Researcher: The target is the transcriptional regulator AsnC from Bdellovibrionota.

Target sequence: MQNDDSFTLDKLDIEILRRLQANARTPYQDIADELLISAGTVHGRLAKLKEAGVITGSKFTVDPRMIGLEVTTFIGVNLRSANDLKKTIEIMRGFEEVVEVHYTTGQYGLFVKVMVESTKALHHFLLNKLQTIPEIHSTETFVSLDNPIQREGKLPTI

Starting minibinder: GERRRERLRRLLVDLQEEDRLWDEVREVRYEIMERAPEELRREANEIADEALERAKEAVEEDDDGFEAIKEIFREAKRRLEELLAEQ

Folding the sequences together gives this model.
Amino acid sequence: MQNDDSFTLDKLDIEILRRLQANARTPYQDIADELLISAGTVHGRLAKLKEAGVITGSKFTVDPRMIGLEVTTFIGVNLRSANDLKKTIEIMRGFEEVVEVHYTTGQYGLFVKVMVESTKALHHFLLNKLQTIPEIHSTETFVSLDNPIQREGKLPTI
Amino acid sequence: GERRRERLRRLLVDLQEEDRLWDEVREVRYEIMERAPEELRREANEIADEALERAKEAVEEDDDGFEAIKEIFREAKRRLEELLAEQ
């Protein structure tokens, strides 16, 4: 949460972000032409957004299955005690197979996304890593059969 | 494709049973950890750790080690139940 009043997102910032989220390699001049501003204004806004931490980076996106990550799994985890939450998250942070951990409401305390190369690698991860955590009460494993929608969250309307 | 999805569905069935059996082991172990003297708690941890080590070996040696692992977990649960009954 920003508590510095020197920075505020405006509509122009959102329109620049929209275009760069669609393609981070969009030429700044093309953005400037579409928005009827100068390329210098685009540069200045981007510098502001980066300094404020709104833009945290850019990277190529890849299809995980094309690079050998064939199995994606979601695991609902119930902890024996709410007091074990921070410890369990820190243990999981050390597991490179774990790509997301969410502290959730509902019947699970943690909802964990795992990506691995194969069903054998999943089995190894479960037995060598996840199931060794003594703070866990129970787990329920959901193997992803497909992920037909994958996208960023909607940018706000200002 | 459909072959991959069918393989993953079969995997899910086996994992669900394996997870359930391990959760049952955890439940008895947890009851021992809550109620038993330290010597029994230590023995309960040894039983569970041995079961996981045997399960890890079974996965390493066999792509479809699920049945062996299920039996390992059933045996571990049985041993823990006997230990709990001794307190």
């Amino acid at each position: 949460m920003q508590n510095d009043d020197s920075f505020t997102l405006d509509k122009l910032d959102i329109e620049i972000l929209r275009r760069l989220q669609a393609n981070a390699r969009t030429p700044y001049q093309d953005i400037a032409d579409e928005l009827l501003i100068s390329a210098g204004t685009v540069h200045g806004r981007l510098a502001k957004l980066k300094e404020a931490g709104v833009i945290t980076g850019s990277k190529f996106t890849v299809d995980p299955r094309m690079i050998g990550l064939e199995v994606t799994t979601f695991i609902g985890v119930n902890l024996r005690s709410a007091n074990d939450l921070k410890k369990t998250i820190e243990i999981m942070r050390g597991f490179e197979e774990v790509v997301e951990v969410h502290y959730t409401t509902g019947q699970y305390g943690l909802f964990v996304k795992v990506m691995v190369e194969s069903t054998k690698a999943l089995h190894h991860f479960l037995l060598n890593k996840l199931q060794t955590i003594p703070e866990i009460h129970s787990t329920e494993t959901f193997v992803s059969l497909d992920n037909p929608i994958q996208r960023e969250g909607k940018l706000p309307t200002i | 494709g459909e072959r991959r999805r069918e393989r993953l569905r079969r995997l899910l069935v086996d994992l669900q049973e394996e997870d359930r059996l391990w959760d049952e082991v955890r439940e008895v172990r947890y009851e021992i950890m809550e109620r038993a003297p330290e010597e029994l708690r230590r023995e309960a941890n040894e039983i569970a750790d041995e079961a996981l080590e045997r399960a890890k070996e079974a996965v390493e040696e066999d792509d479809d080690g699920f049945e062996a692992i299920k039996e390992i977990f059933r045996e571990a649960k049985r041993r823990l139940e006997e230990l709990l009954a001794e307190q």

All structures and binding effects here come from computation, not measurement.

The first variant makes Asp19Asn and Leu52Met in the binder. Asp19, on helix 1, hydrogen-bonds to the target's Gln131 and Thr141, while Leu52, on helix 2, rests against its Gln131 and Thr132. What happens?

Modeller: Predicted binding is stronger, and this variant becomes the baseline. Asn19 keeps both partners, and Met52 lies against the target's Leu127 instead. A neutral amide may be easier to bury than a charge, and methionine may suit the nonpolar leucine, but neither mutation is tested alone.

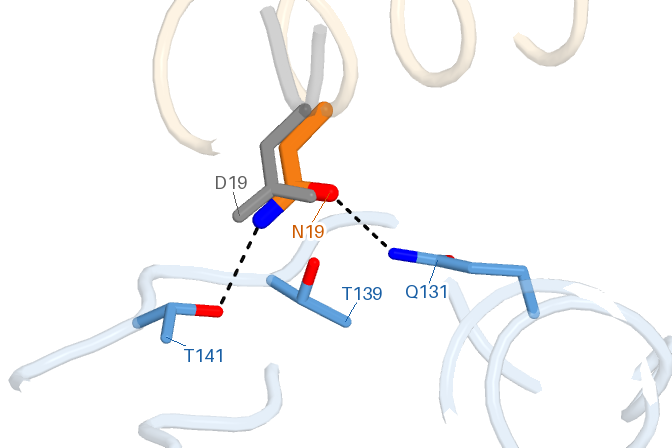
Asp19Asn, with the old side chain gray, the new one orange, and target residues Gln131, Thr139 and Thr141 blue. These views use one predicted model apiece and draw its polar contacts as dashes; the description keeps to bonds found in a majority of the models.

Researcher: What about Met52Arg and Lys56Glu? These helix 2 residues touch the target's Leu127 and Asn128, respectively.

Modeller: The variant is predicted to bind much more weakly. Glu56 gains hydrogen bonds to the target's His124 and Asn128, but Arg52 leaves Leu127 for Thr132, and binder Arg26 loses its bonds to Gln131. The new polar contacts probably cannot repay those losses.

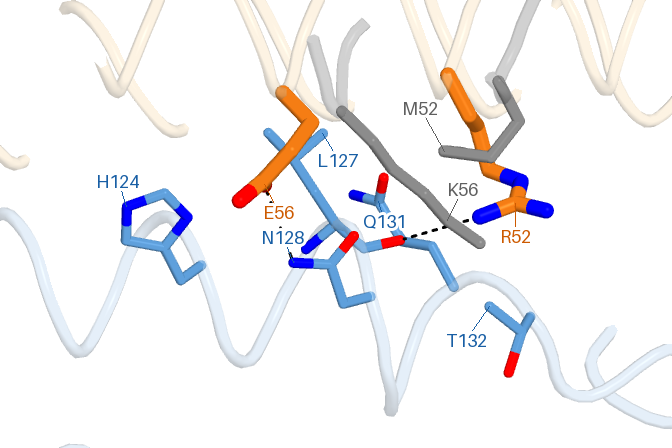
Lys56Glu and Met52Arg beside target residues His124, Leu127, Asn128 and Thr132.

Researcher: Next come Tyr30Gln, Ala55Trp and Glu60Ser. Tyr30 leans on the target's Arg80, Ala55 grazes its Leu127, and Glu60 hydrogen-bonds to its His124.

Modeller: This is far inferior by the score. No reliable binding arrangement emerges, so contacts cannot explain it. Tryptophan may be too bulky for alanine's place, though the other mutations could matter too.

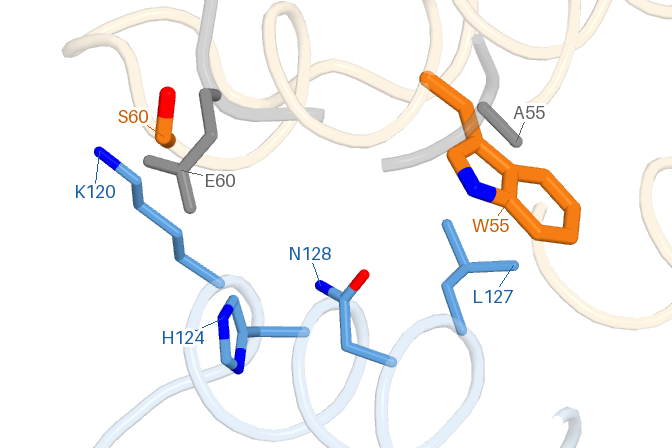
Ala55Trp and Glu60Ser near target residues Lys120, His124, Leu127 and Asn128.

Researcher: How do Asp23Asn, Val59Phe and Ile69Val fare? Asp23 touches the target's Ser138 and bonds to its Thr139 backbone. Val59 meets its His123, His124 and Leu127, while Ile69, on helix 3, brushes His123 and Leu127.

Modeller: Predicted binding is weaker. Asn23 keeps the same contacts, Phe59 adds the target's Lys120, and Val69 settles against Leu127. Binder Glu60 loses its bond to His124, and Asn19 trades Thr141 for the Thr139 backbone. These mixed changes single out no cause.

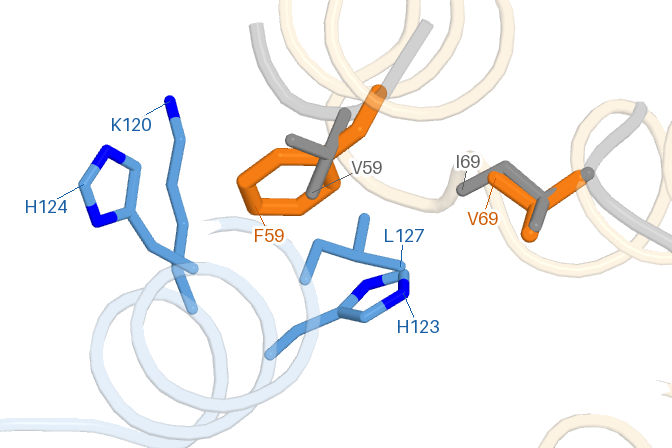
Val59Phe and Ile69Val with target residues Lys120, His123, His124 and Leu127.

Researcher: And Glu18Leu, Lys56Gln and Glu60Asp? The glutamates hydrogen-bond to the target's His123 and His124, respectively, and Lys56 contacts its Asn128.

Modeller: That variant is inferior by the score. Gln56 bonds to the target's Leu127 backbone and Asp60 still bonds to His124. Leu18 touches His123 but has no polar group to offer it, which may be the cost.

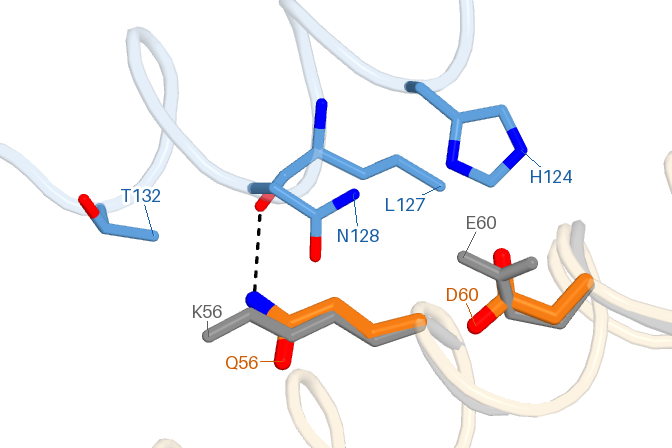
Lys56Gln and Glu60Asp alongside target residues His124, Leu127 and Asn128.

Researcher: On helix 1, consider Arg4Met, Leu11Gln and Gln16Arg. Arg4 bonds to the target's backbone at Glu70 and Leu145, Leu11 sits against its Thr119, and Gln16 just reaches its Thr141.

Modeller: The binder is predicted to bind more weakly. Met4 has no lasting contact, Arg16 stays marginal, and Gln11 adds a hydrogen bond to the target's Thr119. Binder Leu15 also parts from Leu126. Losing the arginine's bonds or putting a polar group among nonpolar neighbors could each hurt.

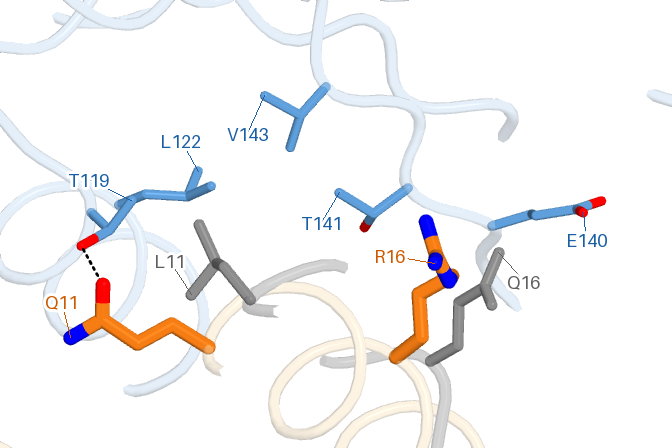
Leu11Gln and Gln16Arg near target residues Thr119, Leu122, Thr141 and Val143.

Researcher: What of Arg9Phe, Glu18Phe and Asp23Pro? The original residues contact the target at Leu145, at His123, and at Ser138 and Thr139, in that order.

Modeller: Predicted binding is much weaker, and the binder cannot be placed with confidence. Proline lacks the backbone hydrogen that a helix needs and may distort helix 1, but no contacts are available to support that idea.

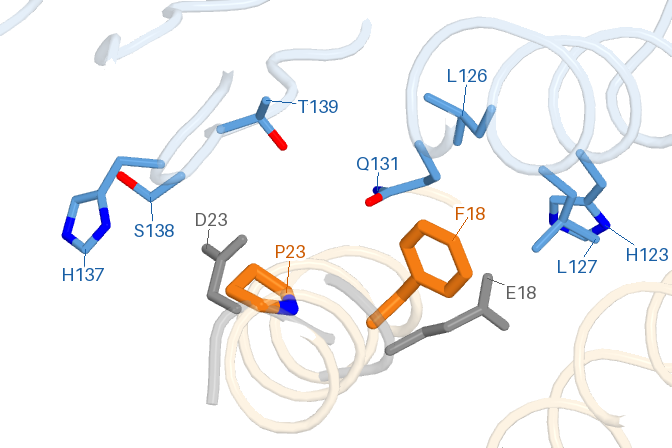
Glu18Phe and Asp23Pro with target residues His123, Ser138 and Thr139.

Researcher: Take Leu8Tyr, Asp23Arg and Glu27Met. Leu8 nestles against the target's Val143 and Leu145, Asp23 bonds to its Thr139 backbone, and Glu27 forms a salt bridge with its Arg80.

Modeller: By the score, this is far inferior. Tyr8 adds the target's Thr119, but Arg23 loses the backbone bond and Met27 the salt bridge. Removing acids and adding a positive charge probably suits the region around the target's Arg80 poorly.

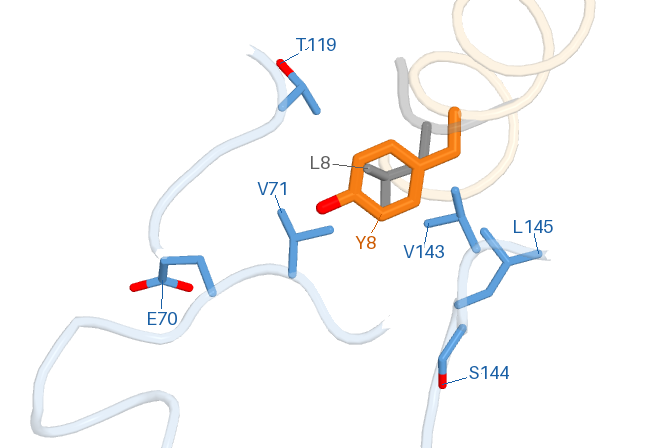
Leu8Tyr among target residues Thr119, Val143 and Leu145.

Researcher: How about Leu8Met, Leu11Phe and Val59Phe? Leu8 touches the target's Val143 and Leu145, Leu11 its Thr119, and Val59 its His123, His124 and Leu127.

Modeller: This variant is predicted to bind more tightly, so all three mutations join the baseline. Met8 contacts the target's Thr119 and Val143, Phe11 spans Thr119, Leu122 and His123, and Phe59 adds Lys120. Binder Asp64 gains a bond to His123, while contacts with Leu145 fall away. The rings plausibly cover the target helix more fully. Still, Val59Phe also appears in an earlier, inferior variant, so it is no guarantee.

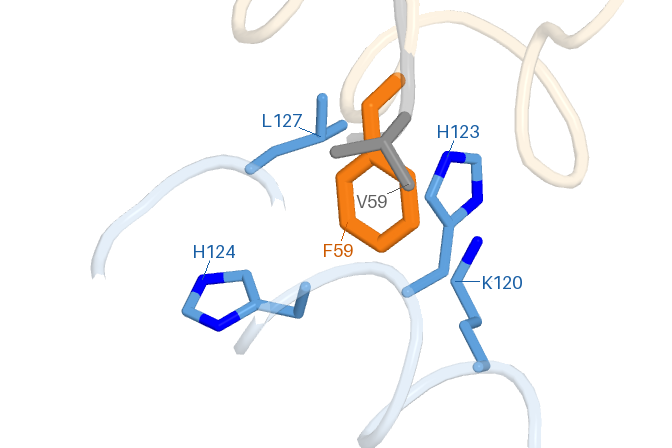
Val59Phe beside target residues Lys120, His123, His124 and Leu127.

Researcher: Now Asn19Asp, Trp22Met and Lys56Arg. Asn19 bonds to the target's Gln131 and Thr141, Trp22 lies on Gln131 and bonds to its backbone, and Lys56 touches Asn128.

Modeller: Predicted binding is weaker than for the new baseline. Asp19 and Met22 both lack the bonds to the target's Gln131, although Arg56 gains one to the Leu127 backbone. A looser hold on Gln131 is a likely reason.

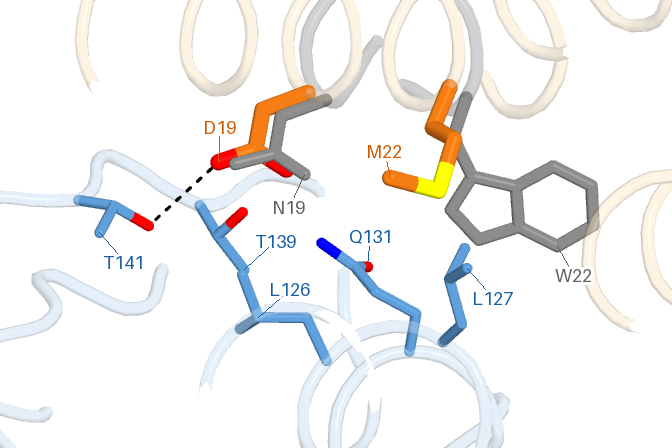
Asn19Asp and Trp22Met near target residues Leu127, Gln131 and Thr141.

Researcher: What follows from Asp23Gln, Arg26His and Ala55Asp? Asp23 meets the target's Ser138 and Thr139, Arg26 hydrogen-bonds with its Arg80, Gln131 and Ile136, and Ala55 skims its Leu127.

Modeller: The result is far inferior by the score. Gln23 preserves its contacts and Asp55 bonds to the target's His123, but His26 hardly reaches the target. Binder Phe11 also loses Leu122 and His123. Histidine is probably too short to reproduce arginine's network, though it may not be solely responsible.

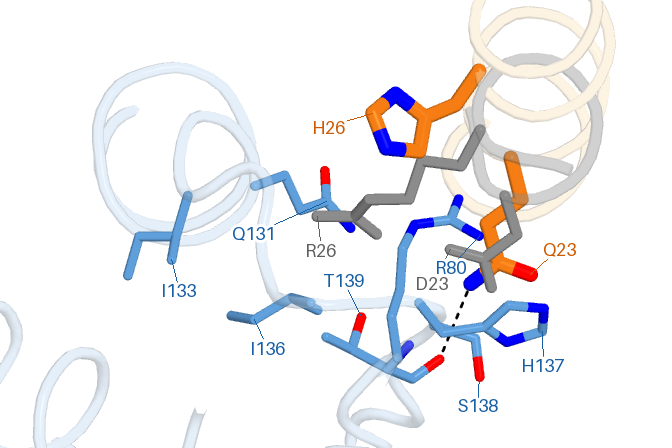
Arg26His and Asp23Gln with target residues Arg80, Gln131, Ile136 and Thr139.

Researcher: Suppose Trp22Met and Lys56Arg come with Asp63Glu instead. Trp22 and Lys56 contact the target's Gln131 and Asn128, and Asp63, in a loop, only brushes its Lys120.

Modeller: The variant is predicted to bind more weakly. Glu63 makes a salt bridge with the target's Lys120 and Arg56 bonds to the Leu127 backbone, but Met22 cannot replace tryptophan's bond to Gln131. That loss recurs in both Trp22Met variants and is a reasonable suspect, although both also carry Lys56Arg.

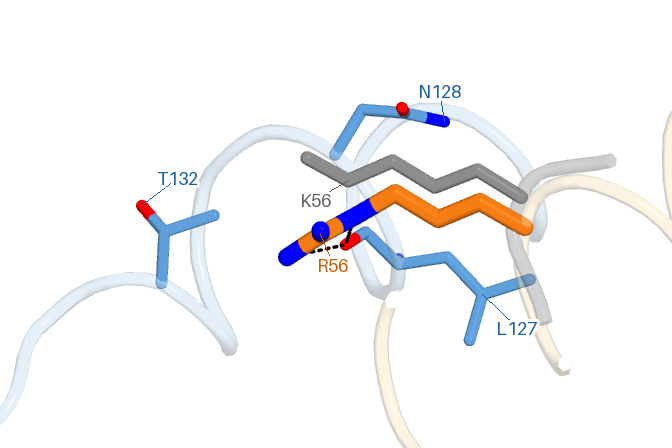
Lys56Arg alongside target residues Leu127, Asn128 and Thr132.

Researcher: And Arg29Glu with Phe59Tyr? Arg29 has no persistent target contact, while Phe59 covers the target's Lys120, His123, His124 and Leu127.

Modeller: Together they give weaker predicted binding. Tyr59 keeps those neighbors and adds a bond to the Lys120 backbone, so its contacts offer no explanation. Binder Arg26 shifts, losing its bond to the target's Gln131 side chain and approaching the target's positive Arg80. The charge reversal at nearby position 29 might cause that shift.

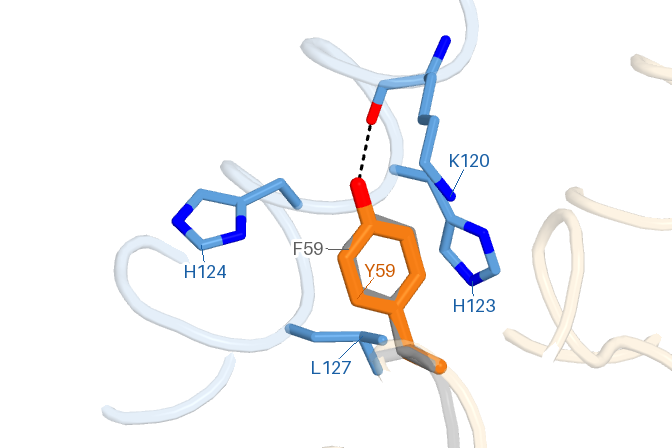
Phe59Tyr with target residues Lys120, His123, His124 and Leu127.

Researcher: Consider Trp22Lys and Asp23Asn, where the existing residues bond to the target's backbone at Gln131 and Thr139.

Modeller: Predicted binding is much weaker. Asn23 retains its contacts, but Lys22 touches the target's Gln131 without bonding. Binder Arg26 and Glu27 also lose their polar links to the target's Arg80. Replacing a broad ring with a positive chain while removing an acid may unsettle this whole stretch.

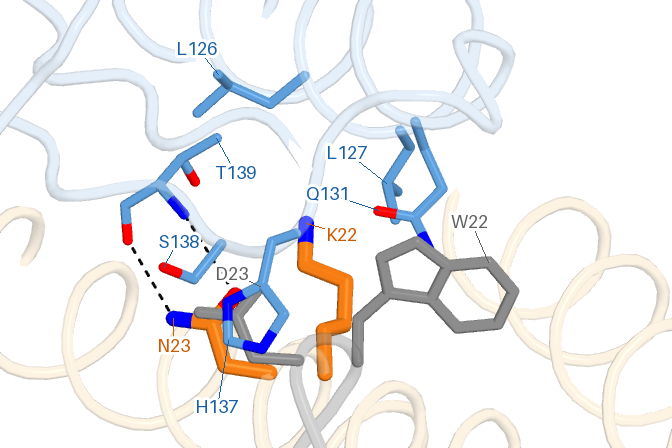
Asp23Asn and Trp22Lys near target residues Gln131, Ser138 and Thr139.

Researcher: What about Phe11Ser, Leu15Tyr and Arg26Leu? Phe11 covers the target's Thr119, Leu122 and His123, Leu15 meets its His123 and Leu126, and Arg26 bonds with its Arg80, Gln131 and Ile136.

Modeller: This is predicted to bind far more weakly, with no trustworthy complex to inspect. On chemistry alone, serine gives up nonpolar surface, tyrosine may crowd its site, and leucine's side chain cannot hydrogen-bond.

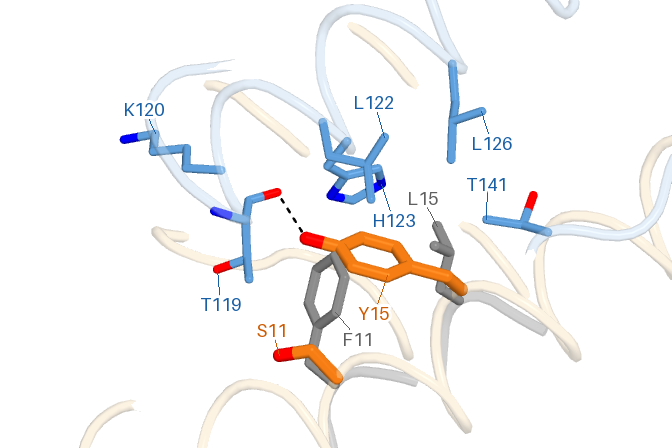
Leu15Tyr and Phe11Ser beside target residues Thr119, Leu122, His123 and Leu126.

Researcher: How do Phe11Met, Glu18Leu and Glu27Arg compare? Phe11 lies across the target's Thr119, Leu122 and His123, Glu18 bonds to its His123, and Glu27 pairs with its Arg80.

Modeller: They leave the binder far inferior by the score. Met11 reaches only the target's Thr119, Leu18 loses the hydrogen bond, and Arg27 finds no stable partner. Thinner packing and repulsion from the target's Arg80 could both contribute.

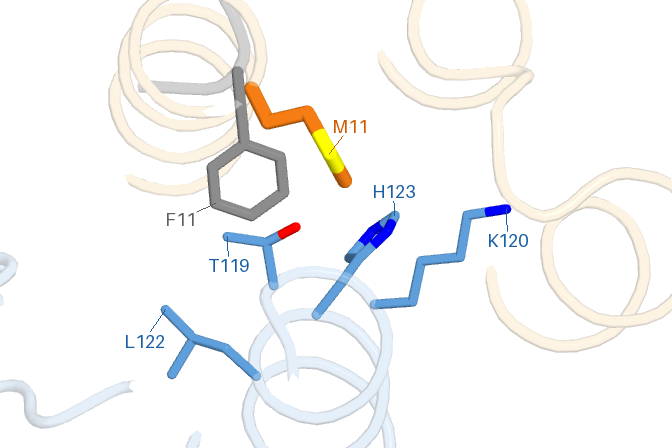
Phe11Met near target residues Thr119, Lys120, Leu122 and His123.

Researcher: Which design is best overall?

Modeller: The baseline carrying Leu8Met, Leu11Phe, Asp19Asn, Leu52Met and Val59Phe. It is predicted to bind more tightly than the starting binder, and its interface is modelled with confidence.

Final sequence: GERRRERMRRFLVDLQEENRLWDEVREVRYEIMERAPEELRREANEIADEAMERAKEAFEEDDDGFEAIKEIFREAKRRLEELLAEQ

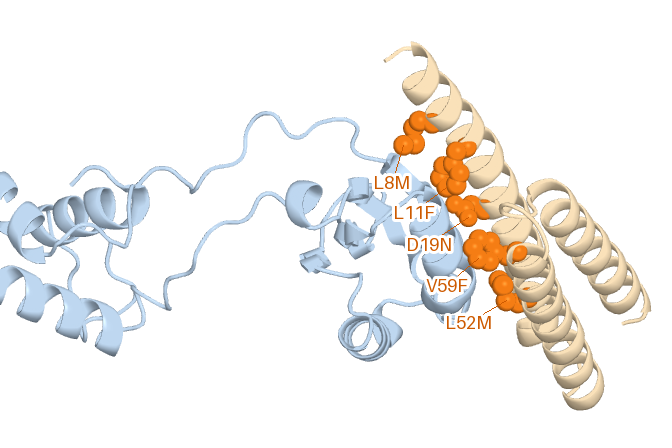
The whole final complex, with the target pale blue, the binder pale orange, and side chains that differ from the start as orange spheres.

Researcher: So what does this target want from a binder?

Modeller: The predictions favor broad nonpolar cover of the target helix from Thr119 to Leu127. The binder supplies it with aromatic Phe11, Phe59 and Phe66 and aliphatic Leu15 and Met52, while Met8 and Leu12 meet the target's Val143 on a strand.

They also favor well-placed polar groups. Binder Glu18 and Asp64 bond to the target's His123, the Asn19 amide and Trp22 ring hold its Gln131, and the long Arg26 reaches its Gln131 and Ile136. Acidic Asp23 and Glu27 engage the target's Thr139 backbone and Arg80.

The predictions disfavor variants with polar residues at binder position 11, nonpolar ones at 18, positive ones at 22, 23, 27 or 52, proline within helix 1, or replacements for Trp22 or Arg26. Because the mutations come in groups, these preferences are inferences. Several inferior variants gain hydrogen bonds, so a new contact looks most promising when the nonpolar cover and the network around the target's Gln131 stay intact.